Scientist: Which surface of the target does this antibody Fv cover?

Colleague: A largely helical, acid-rich face of a putative kinase from Rhodobacterales. All structures and outcomes here are computed predictions, with no experiment behind them.

Scientist: The target sequence is: MSAPMHSEKLREGLQALRDGFLERVTARCLAIEGILAELDGSDEGHVAEADREAIQQHAHKTAGVAATFGFSVLGEKALAVEQLMTRADGTLPWSVARPEIEALLDEMEDALDEFS

The starting antibody is: VH: DVQLQESGPSLVKPSQTLSLTCSVTGDSIRSRYRSWIRKFPGNRLEYMGFVTKKKLLPYNPSLKSRISITRDTSKNQYYLDLNSVTTEDTATYYCANVPLTYWGQGTLVTVSA VL: DIVLTQSPATLSVTPGNSVSLSCRASQSVDINLHWYQQKSHESPRLLIKYMSYKASGIPSRFSGSGSGTDFTLSINSVETEDFGMYFCQQFDEPPLTFGGGTKLEIK

In silico complex, binder last:
């Protein structure tokens, strides 16, 4: 009796952790979209410190465990964005940053589509 | 500038579907996320959900089984459907962009027998 | 769910005086806290993003500060157009939640 019951509890626990991760991705997706939506359609200018810090934090929180739950591409995109934001020094152009951030957002949306 | 305006019925009977429209001017809804928020009597605000550029989908877990958010880019409108309403769904409903910079005027919907 | 407790519920002030509004989170939300203002007969508007960054067009008399669980919105020298409701909102953990609000009213 112990092995089947033990395995079922582990499976339920892993599913709950995966569901929790995806719910947090929803919040990250909204936060990143909010920053992109405020751009005026031009890639001129540089990533402001408020935006850099927010994007870095949301990317960091996504990257750590995405692969564990079967979202390895999402994890890779999140890590790339986190690293880009970490090394930014006020001179990072939006023309460089936006494509990477849009790719991350696309992967977040794909992950959420599987959850729905 | 960007403007959002809610429209729909002000009275809905329990167990029916609440359906609202958000009309957007000054910005295209095709490329950006759009959201719905409601404010209950007593000033409690609730983020209901959003639609992405790819098609999705309610965010709030407590509403997930009852809520649908869709869009029609040719009319520059997006929609809220809330199924199986009760009197607890009585609220002022707002449409908004993400990150909630622009909000509609709000529309009061009363759920009453 | 993360509970945001705002205090005081109502704050009466004479224009020209300074005030502080409190928002306390039931667990850390890092910097993921926004502040909104809603005047009578108006829709909410964003004041402060990410704890301390003023949104575009917000007067310099508004400022935000805090740490993970304790957040403050300060209004230096309140003006008559500042009266209304103030809400905090967290977006660190789902579901996104708002505080119950503080009503700022004329003394």
């Amino acid at each position: 009796m112990s092995a089947p019951m033990h395995s079922e509890k582990l499976r339920e626990g892993l599913q709950a952790l995966r569901d929790g991760f995806l719910e947090r991705v929803t919040a990250r997706c909204l936060a990143i979209e909010g920053i992109l939506a405020e751009l005026d359609g031009s890639d001129e200018g540089h990533v402001a410190e408020a935006d850099r810090e927010a994007i870095q934090q949301h990317a960091h929180k996504t990257a750590g465990v995405a692969a564990t739950f079967g979202f390895s591409v999402l994890g890779e995109k999140a890590l790339a964005v986190e690293q880009l934001m970490t090394r930014a020094d006020g001179t990072l152009p939006w023309s460089v940053a936006r494509p990477e951030i849009e790719a991350l957002l696309d992967e977040m949306e794909d992950a959420l589509d599987e959850f729905s | 500038d960007v403007q959002l305006q809610e429209s729909g019925p002000s009275l809905v009977k329990p167990s029916q579907t609440l359906s609202l429209t958000c009309s957007v001017t000054g910005d295209s809804i095709r490329s950006r996320y759009r959201s719905w928020i409601r404010k209950f009597p007593g000033n409690r605000l609730e983020y209901m959900g959003f639609v992405t550029k790819k098609k999705l989908l309610p965010y709030n877990p407590s509403l997930k089984s009852r809520i649908s958010i869709t869009r029609d880019t040719s009319k520059n409108q997006y929609y809220l459907d809330l199924n199986s309403v009760t009197t607890e769904d009585t609220a002022t409903y707002y449409c908004a962009n993400v990150p909630l910079t622009y909000w509609g005027q709000g529309t009061l919907v009363t759920v009453s027998a | 769910d993360i509970v945001l407790t705002q205090s005081p519920a109502t704050l009466s002030v004479t224009p020209g005086n300074s005030v502080s509004l409190s928002c306390r989170a039931s667990q850390s939300v890092d910097i993921n806290l926004h502040w909104y203002q809603q005047k009578s007969h108006e829709s909410p508007r964003l004041l402060i993003k990410y704890m301390s960054y003023k949104a575009s067009g917000i007067p310099s008399r508004f400022s935000g500060s805090g740490s993970g669980t304790d957040f403050t919105l300060s209004i230096n020298s309140v003006e008559t157009e500042d009266f209304g409701m103030y809400f905090c909102q967290q977006f660190d953990e789902p579901p996104l939640t708002f505080g119950g609000g503080t009503k700022l009213e004329i003394k």

Numbering runs sequentially along each chain. What does heavy p.Pro99Ser do?

Colleague: It is predicted to weaken binding. In CDR-H3, proline rests against target Gly34 and Glu38, whereas serine only grazes Gly34 and Ala37. Heavy Tyr33 also loses its backbone hydrogen bond to target Glu33. The parent sequence, meaning the best design so far, stays unchanged.

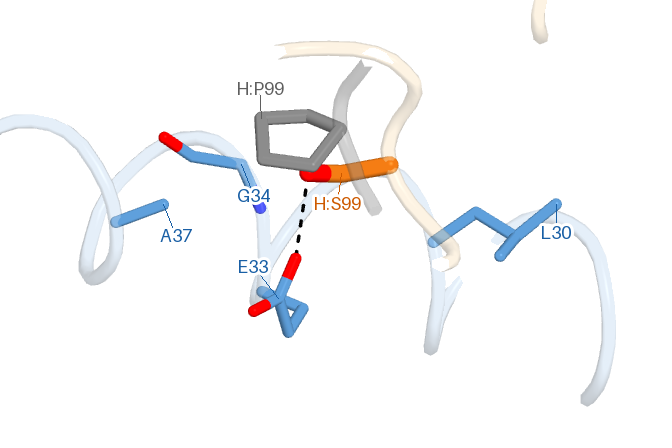
Heavy p.Pro99Ser, old side chain gray and new orange, with target Leu30, Glu33, Gly34 and Ala37 in blue and the old binder overlaid on the new pose. These views use one predicted model apiece and draw its polar contacts as dashes; the description keeps to bonds found in a majority of the models.

Scientist: And light p.Phe91Glu?

Colleague: A predicted gain, so this mutant becomes the parent sequence. The CDR-L3 phenylalanine only brushes target Ala27 and Arg28, while glutamate sits against Ala31. A flexible acid may better suit a spot near that arginine.

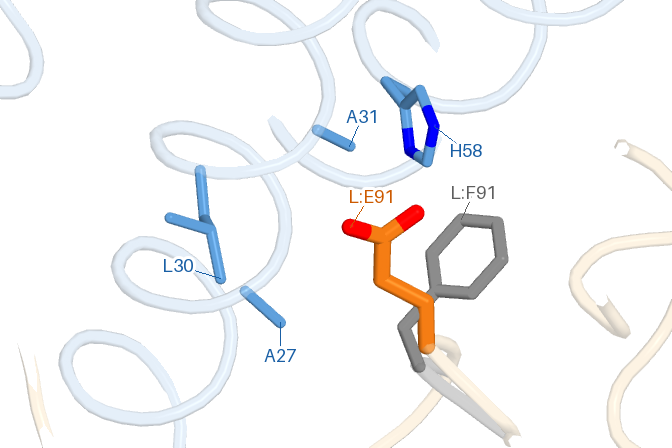
Light p.Phe91Glu with target Ala27, Leu30, Ala31 and His58.

Scientist: What about heavy p.Ser31Met/p.Tyr33Arg/p.Leu56Ile with light p.Tyr50Gln?

Colleague: A large predicted loss. The mutant cannot be placed reliably, so its contacts are unknown. Previously, heavy Tyr33 lies against target Cys29, Leu30, Glu33 and Glu109, light Tyr50 meets target Ala54, and the other two positions hardly engage. Losing the aromatic rings may matter, but no replacement is isolated.

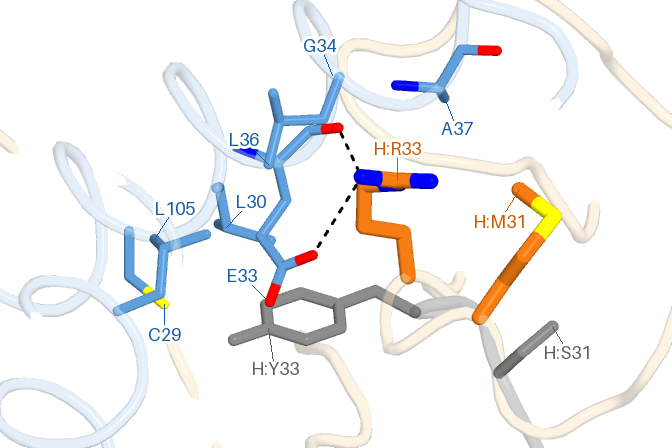
Heavy p.Ser31Met/p.Tyr33Arg with target Cys29, Leu30, Glu33 and Leu105.

Scientist: How does light p.Glu93Lys fare?

Colleague: It is expected to be a weaker binder. Glutamate leans on target Arg24, whereas lysine merely skims Glu23 and Ala27, and heavy Tyr47 leaves target Leu30. Reversing the charge near an arginine may be costly in this setting.

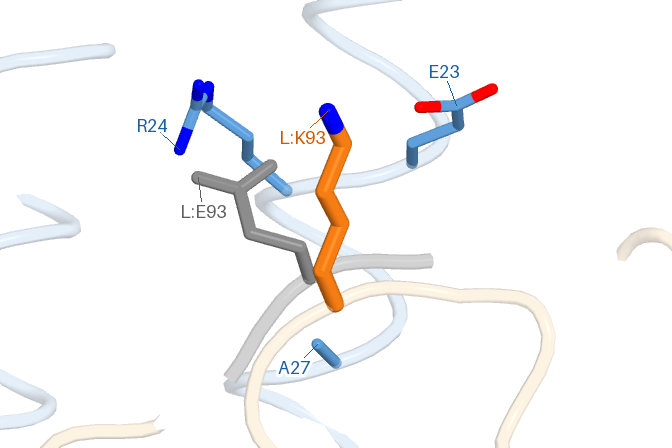
Light p.Glu93Lys with target Glu23, Arg24 and Ala27.

Scientist: And heavy p.Val98Ser?

Colleague: Predicted binding is about the same, and the replacement is not kept. Valine's packing against target Leu30 and Glu33 gives way to faint contact with Leu30 and Gly34. A new salt bridge from heavy Arg30 to target Asp43 may compensate.

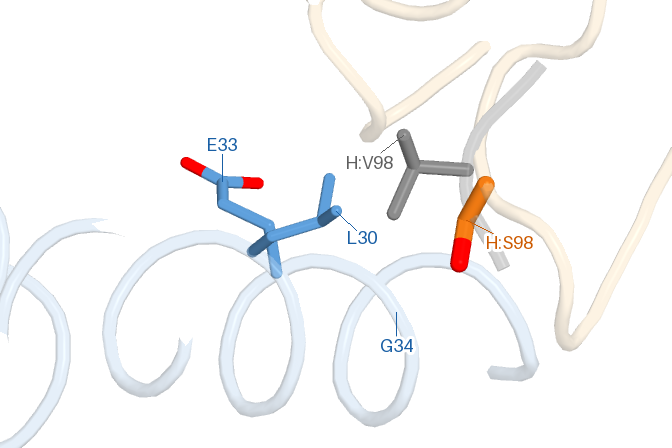
Heavy p.Val98Ser with target Leu30, Glu33 and Gly34.

Scientist: What of heavy p.Tyr33Asp/p.Phe50Arg/p.Leu56Val with light p.Asp30Ile?

Colleague: This is predicted to weaken binding greatly. No dependable arrangement emerges. Charges replace two rings covering target Leu30, light Asp30's salt bridge to target Lys61 becomes impossible, and the marginal heavy Leu56 shrinks. Charge probably suits that nonpolar patch poorly, though the effects cannot be separated.

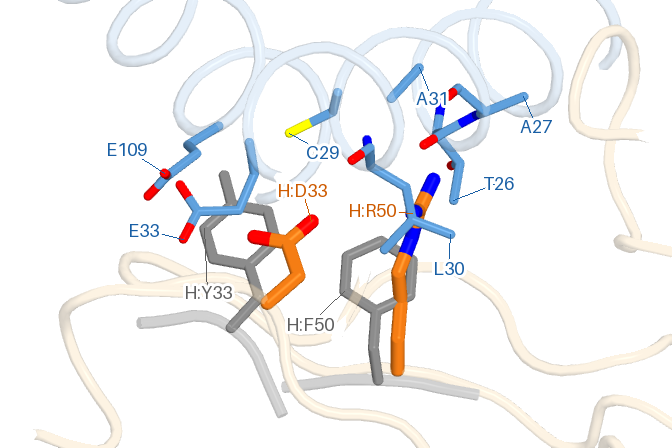
Heavy p.Tyr33Asp/p.Phe50Arg overlaid on the earlier design's pose, with target Thr26, Leu30, Glu33 and Glu109.

Scientist: What happens with heavy p.Thr52Arg?

Colleague: It is expected to be a much weaker binder. The CDR-H2 threonine touches target Glu109, while arginine forms salt bridges with Glu33, Glu102, Asp106 and Glu109. However, heavy Tyr33 loses its contact with target Cys29 and its backbone hydrogen bond to Glu33. The bulky arginine may disturb its neighbours more than its charge pairs repay.

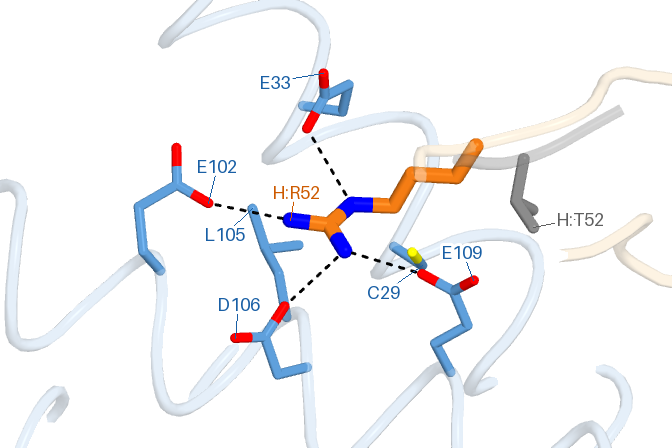
Heavy p.Thr52Arg with target Glu33, Glu102, Asp106 and Glu109.

Scientist: And light p.Glu91Arg?

Colleague: A predicted loss. Arginine gives up glutamate's contact with target Ala31 and scarcely reaches Ala27. New salt bridges from heavy Arg32 and Lys53 do not rescue it, suggesting that local fit or negative charge matters here.

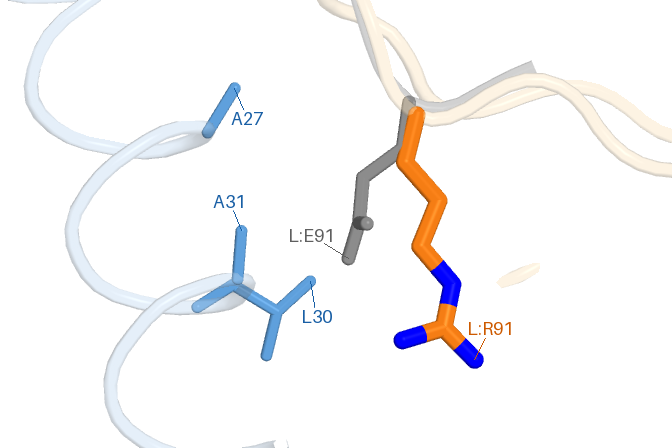
Light p.Glu91Arg with target Ala27, Leu30 and Ala31.

Scientist: What about heavy p.Val98Ser/p.Pro99Asn with light p.Asp92Glu/p.Glu93Lys?

Colleague: The combination is predicted to strengthen binding, and all four enter the parent sequence. Where valine only packed, heavy Ser98 now hydrogen-bonds to target Glu33 and the backbone of Leu30 and Gly34. Heavy Asn99 keeps proline's contact with target Gly34 but not Glu38. Light Glu92 retains the salt bridge to target Lys61 and adds one to Arg28, perhaps through its longer reach. Light Lys93 leaves target Arg24 without finding a stable partner.

Alone, the serine was neutral and the lysine unfavorable, so context seems important, and no single replacement earns the credit.

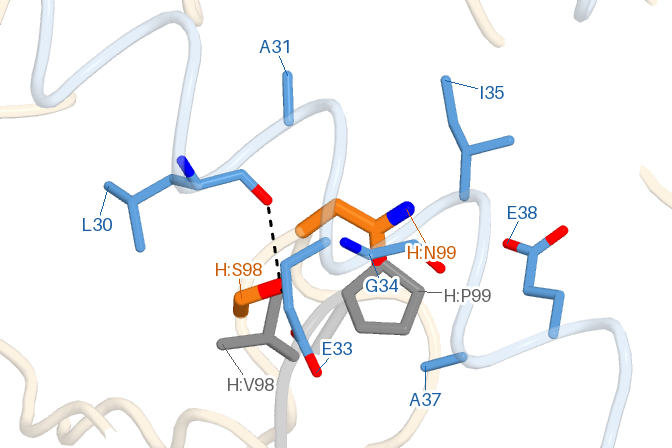
Heavy p.Val98Ser/p.Pro99Asn with target Leu30, Glu33, Gly34 and Glu38.

Scientist: How does heavy p.Ser31Lys fare?

Colleague: No appreciable change is predicted, so serine stays. It has no lasting target contact, and lysine only brushes target Glu33, apparently too loosely for its charge to help.

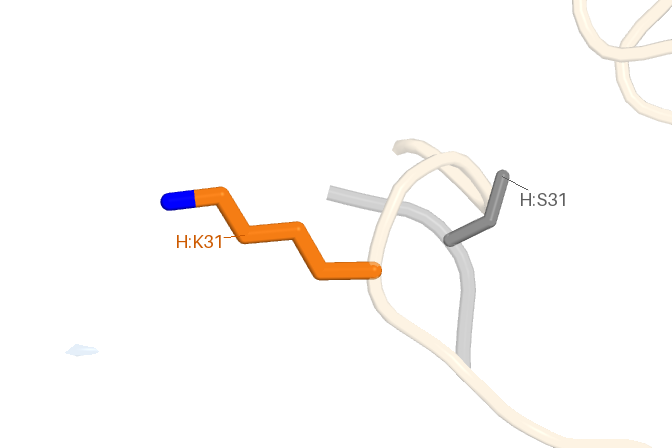
Heavy p.Ser31Lys, with no target residue close enough to draw.

Scientist: And light p.Glu91Phe?

Colleague: This reversion brings a large predicted loss. Glutamate here contacts target Ala31 and hydrogen-bonds through its backbone to Arg28, whereas phenylalanine only grazes Ala27 and Arg28. Despite new contacts elsewhere, the preference for glutamate holds in this parent sequence too.

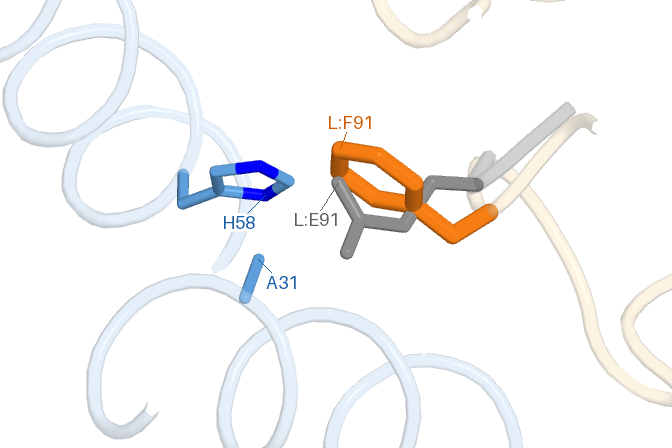
Light p.Glu91Phe with target Ala31 and His58.

Scientist: What of heavy p.Tyr33Asn/p.Ser98Gly with light p.Tyr53Met/p.Glu92Ile?

Colleague: That mutant is expected to be a far weaker binder. Heavy Asn33 hardly reaches the surface tyrosine covered, and heavy Gly98 offers just a backbone hydrogen bond to target Glu33. Light Met53 still meets target Ala50 but loses the hydrogen bond to Glu53, while light Ile92 forfeits the bridges to target Arg28 and Lys61. Any of these could contribute.

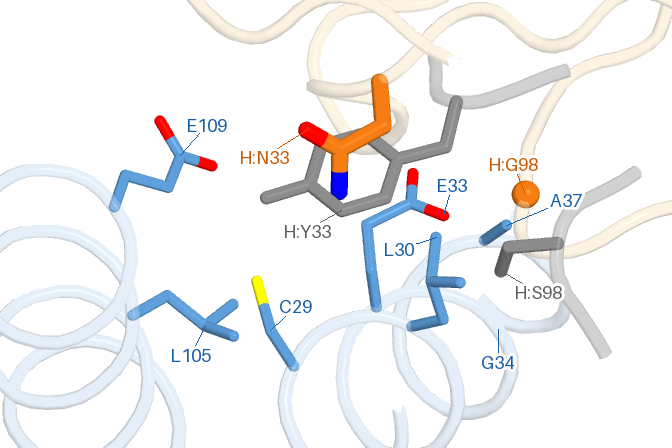
Heavy p.Tyr33Asn/p.Ser98Gly with target Cys29, Leu30, Glu33 and Glu109.

Scientist: And heavy p.Ser98Ile with light p.Tyr50Gly/p.Lys93Arg/p.Pro94Ile?

Colleague: Together they are predicted to weaken binding. Heavy Ile98 presses against target Leu30 and Glu33 without serine's hydrogen bonds, and light Gly50 abandons target Ala54 and His58. Light Arg93 pairs with target Glu23 but approaches the like-charged Arg24, while light Ile94 gains a backbone hydrogen bond to target Glu23. The losses presumably outweigh these additions.

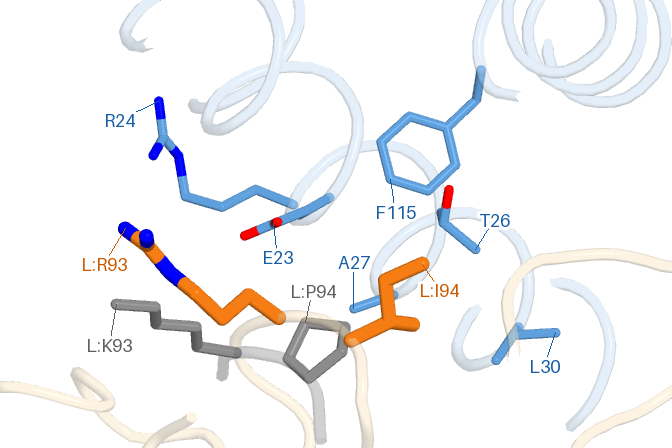
Light p.Lys93Arg/p.Pro94Ile with target Glu23, Arg24, Thr26 and Ala27.

Scientist: What does heavy p.Pro58Tyr do?

Colleague: Predicted binding stays roughly level, and proline is retained. Tyrosine reaches target Thr26 where proline had no consistent contact, but heavy Lys53 and Lys54 lose their bridges to target Asp106 and Asp110, possibly cancelling the benefit.

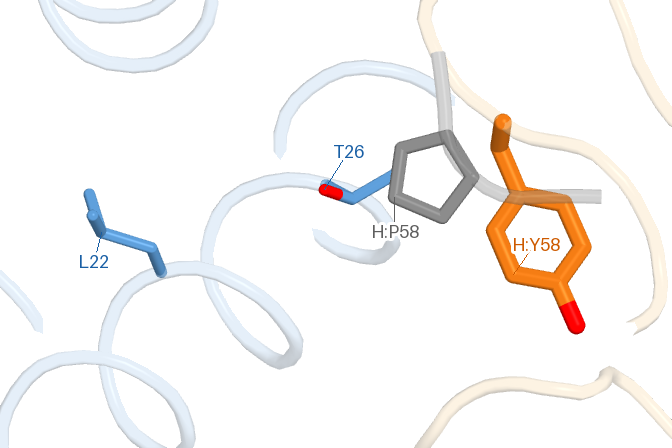
Heavy p.Pro58Tyr with target Leu22 and Thr26.

Scientist: And light p.Pro94Thr?

Colleague: It is expected to be a stronger binder and becomes the parent sequence. Proline simply rests on target Glu23 and Ala27. Threonine contacts Thr26 and Ala27 and hydrogen-bonds to the Glu23 backbone through both its own backbone and its side chain. Proline lacks those donors, which plausibly explains the gain. Light Lys93 also acquires a salt bridge to target Glu23.

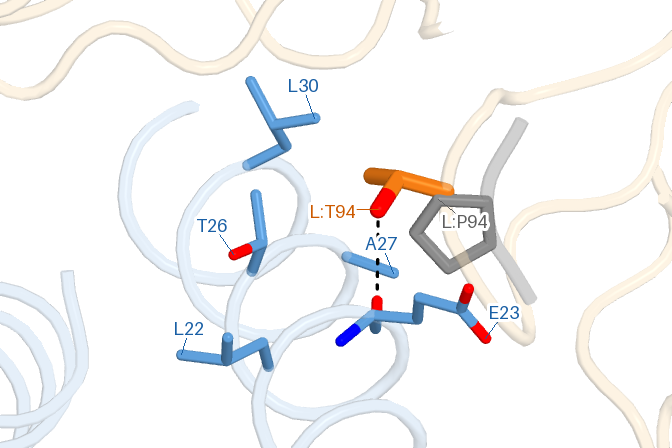
Light p.Pro94Thr with target Glu23, Thr26 and Ala27.

Scientist: What about heavy p.Ser31Gly?

Colleague: The prediction is essentially unchanged, so it is not carried forward. Both residues only skim target Glu33. Heavy Tyr33 gains a backbone hydrogen bond to that glutamate as heavy Arg32 loses one, perhaps an even trade.

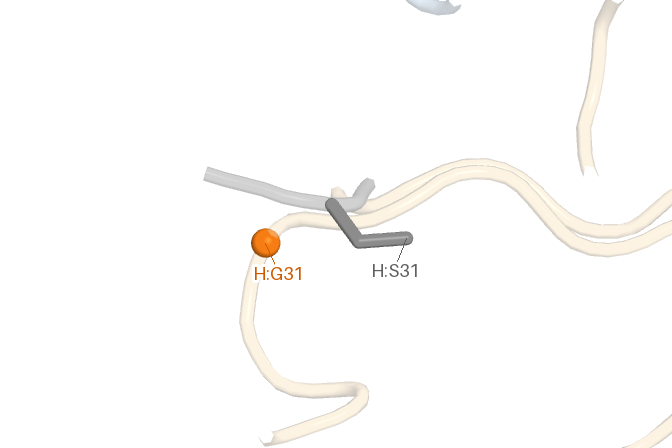
Heavy p.Ser31Gly, the old binder overlaid on the new pose, with no target residue close enough to draw.

Scientist: Which design comes out best overall?

Colleague: The one carrying heavy p.Val98Ser/p.Pro99Asn and light p.Phe91Glu/p.Asp92Glu/p.Glu93Lys/p.Pro94Thr. It is expected to be a much stronger binder than the starting antibody, with a confidently modelled interface.

Its sequence is: VH: DVQLQESGPSLVKPSQTLSLTCSVTGDSIRSRYRSWIRKFPGNRLEYMGFVTKKKLLPYNPSLKSRISITRDTSKNQYYLDLNSVTTEDTATYYCANSNLTYWGQGTLVTVSA VL: DIVLTQSPATLSVTPGNSVSLSCRASQSVDINLHWYQQKSHESPRLLIKYMSYKASGIPSRFSGSGSGTDFTLSINSVETEDFGMYFCQQEEKTPLTFGGGTKLEIK

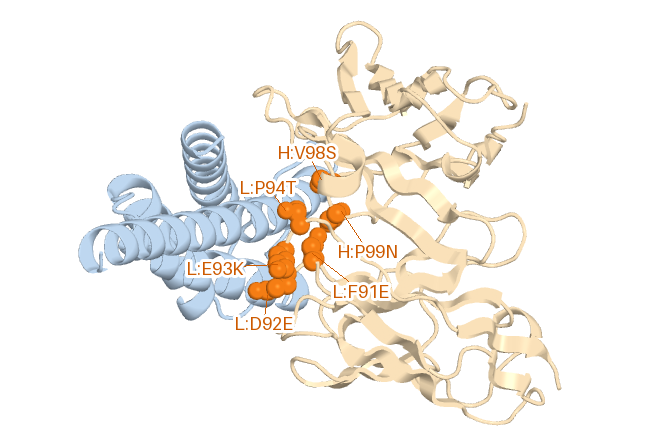
The whole final complex, target pale blue and binder pale orange, with side chains that differ from the start as orange spheres.

Scientist: So what does this target want from a binder?

Colleague: The predictions most clearly favor glutamate at light 91, against target Ala31, and threonine at light 94, donating hydrogen bonds to the target Glu23 backbone. Combined replacements suggest keeping aromatic rings at heavy 33 and 50 over target Leu30, a small hydroxyl side chain at heavy 98, and acids at light 30 and 92 near target Lys61. Heavy Arg32 and Lys54 pair with the target's acidic helix, though neither is varied.

The predictions disfavor arginine at heavy 52, phenylalanine or arginine at light 91, and, as lone replacements, serine at heavy 99 or lysine at light 93. Even on this acidic face, added positive charge brings no automatic predicted gain; local fit and well-placed hydrogen bonds appear to count for more.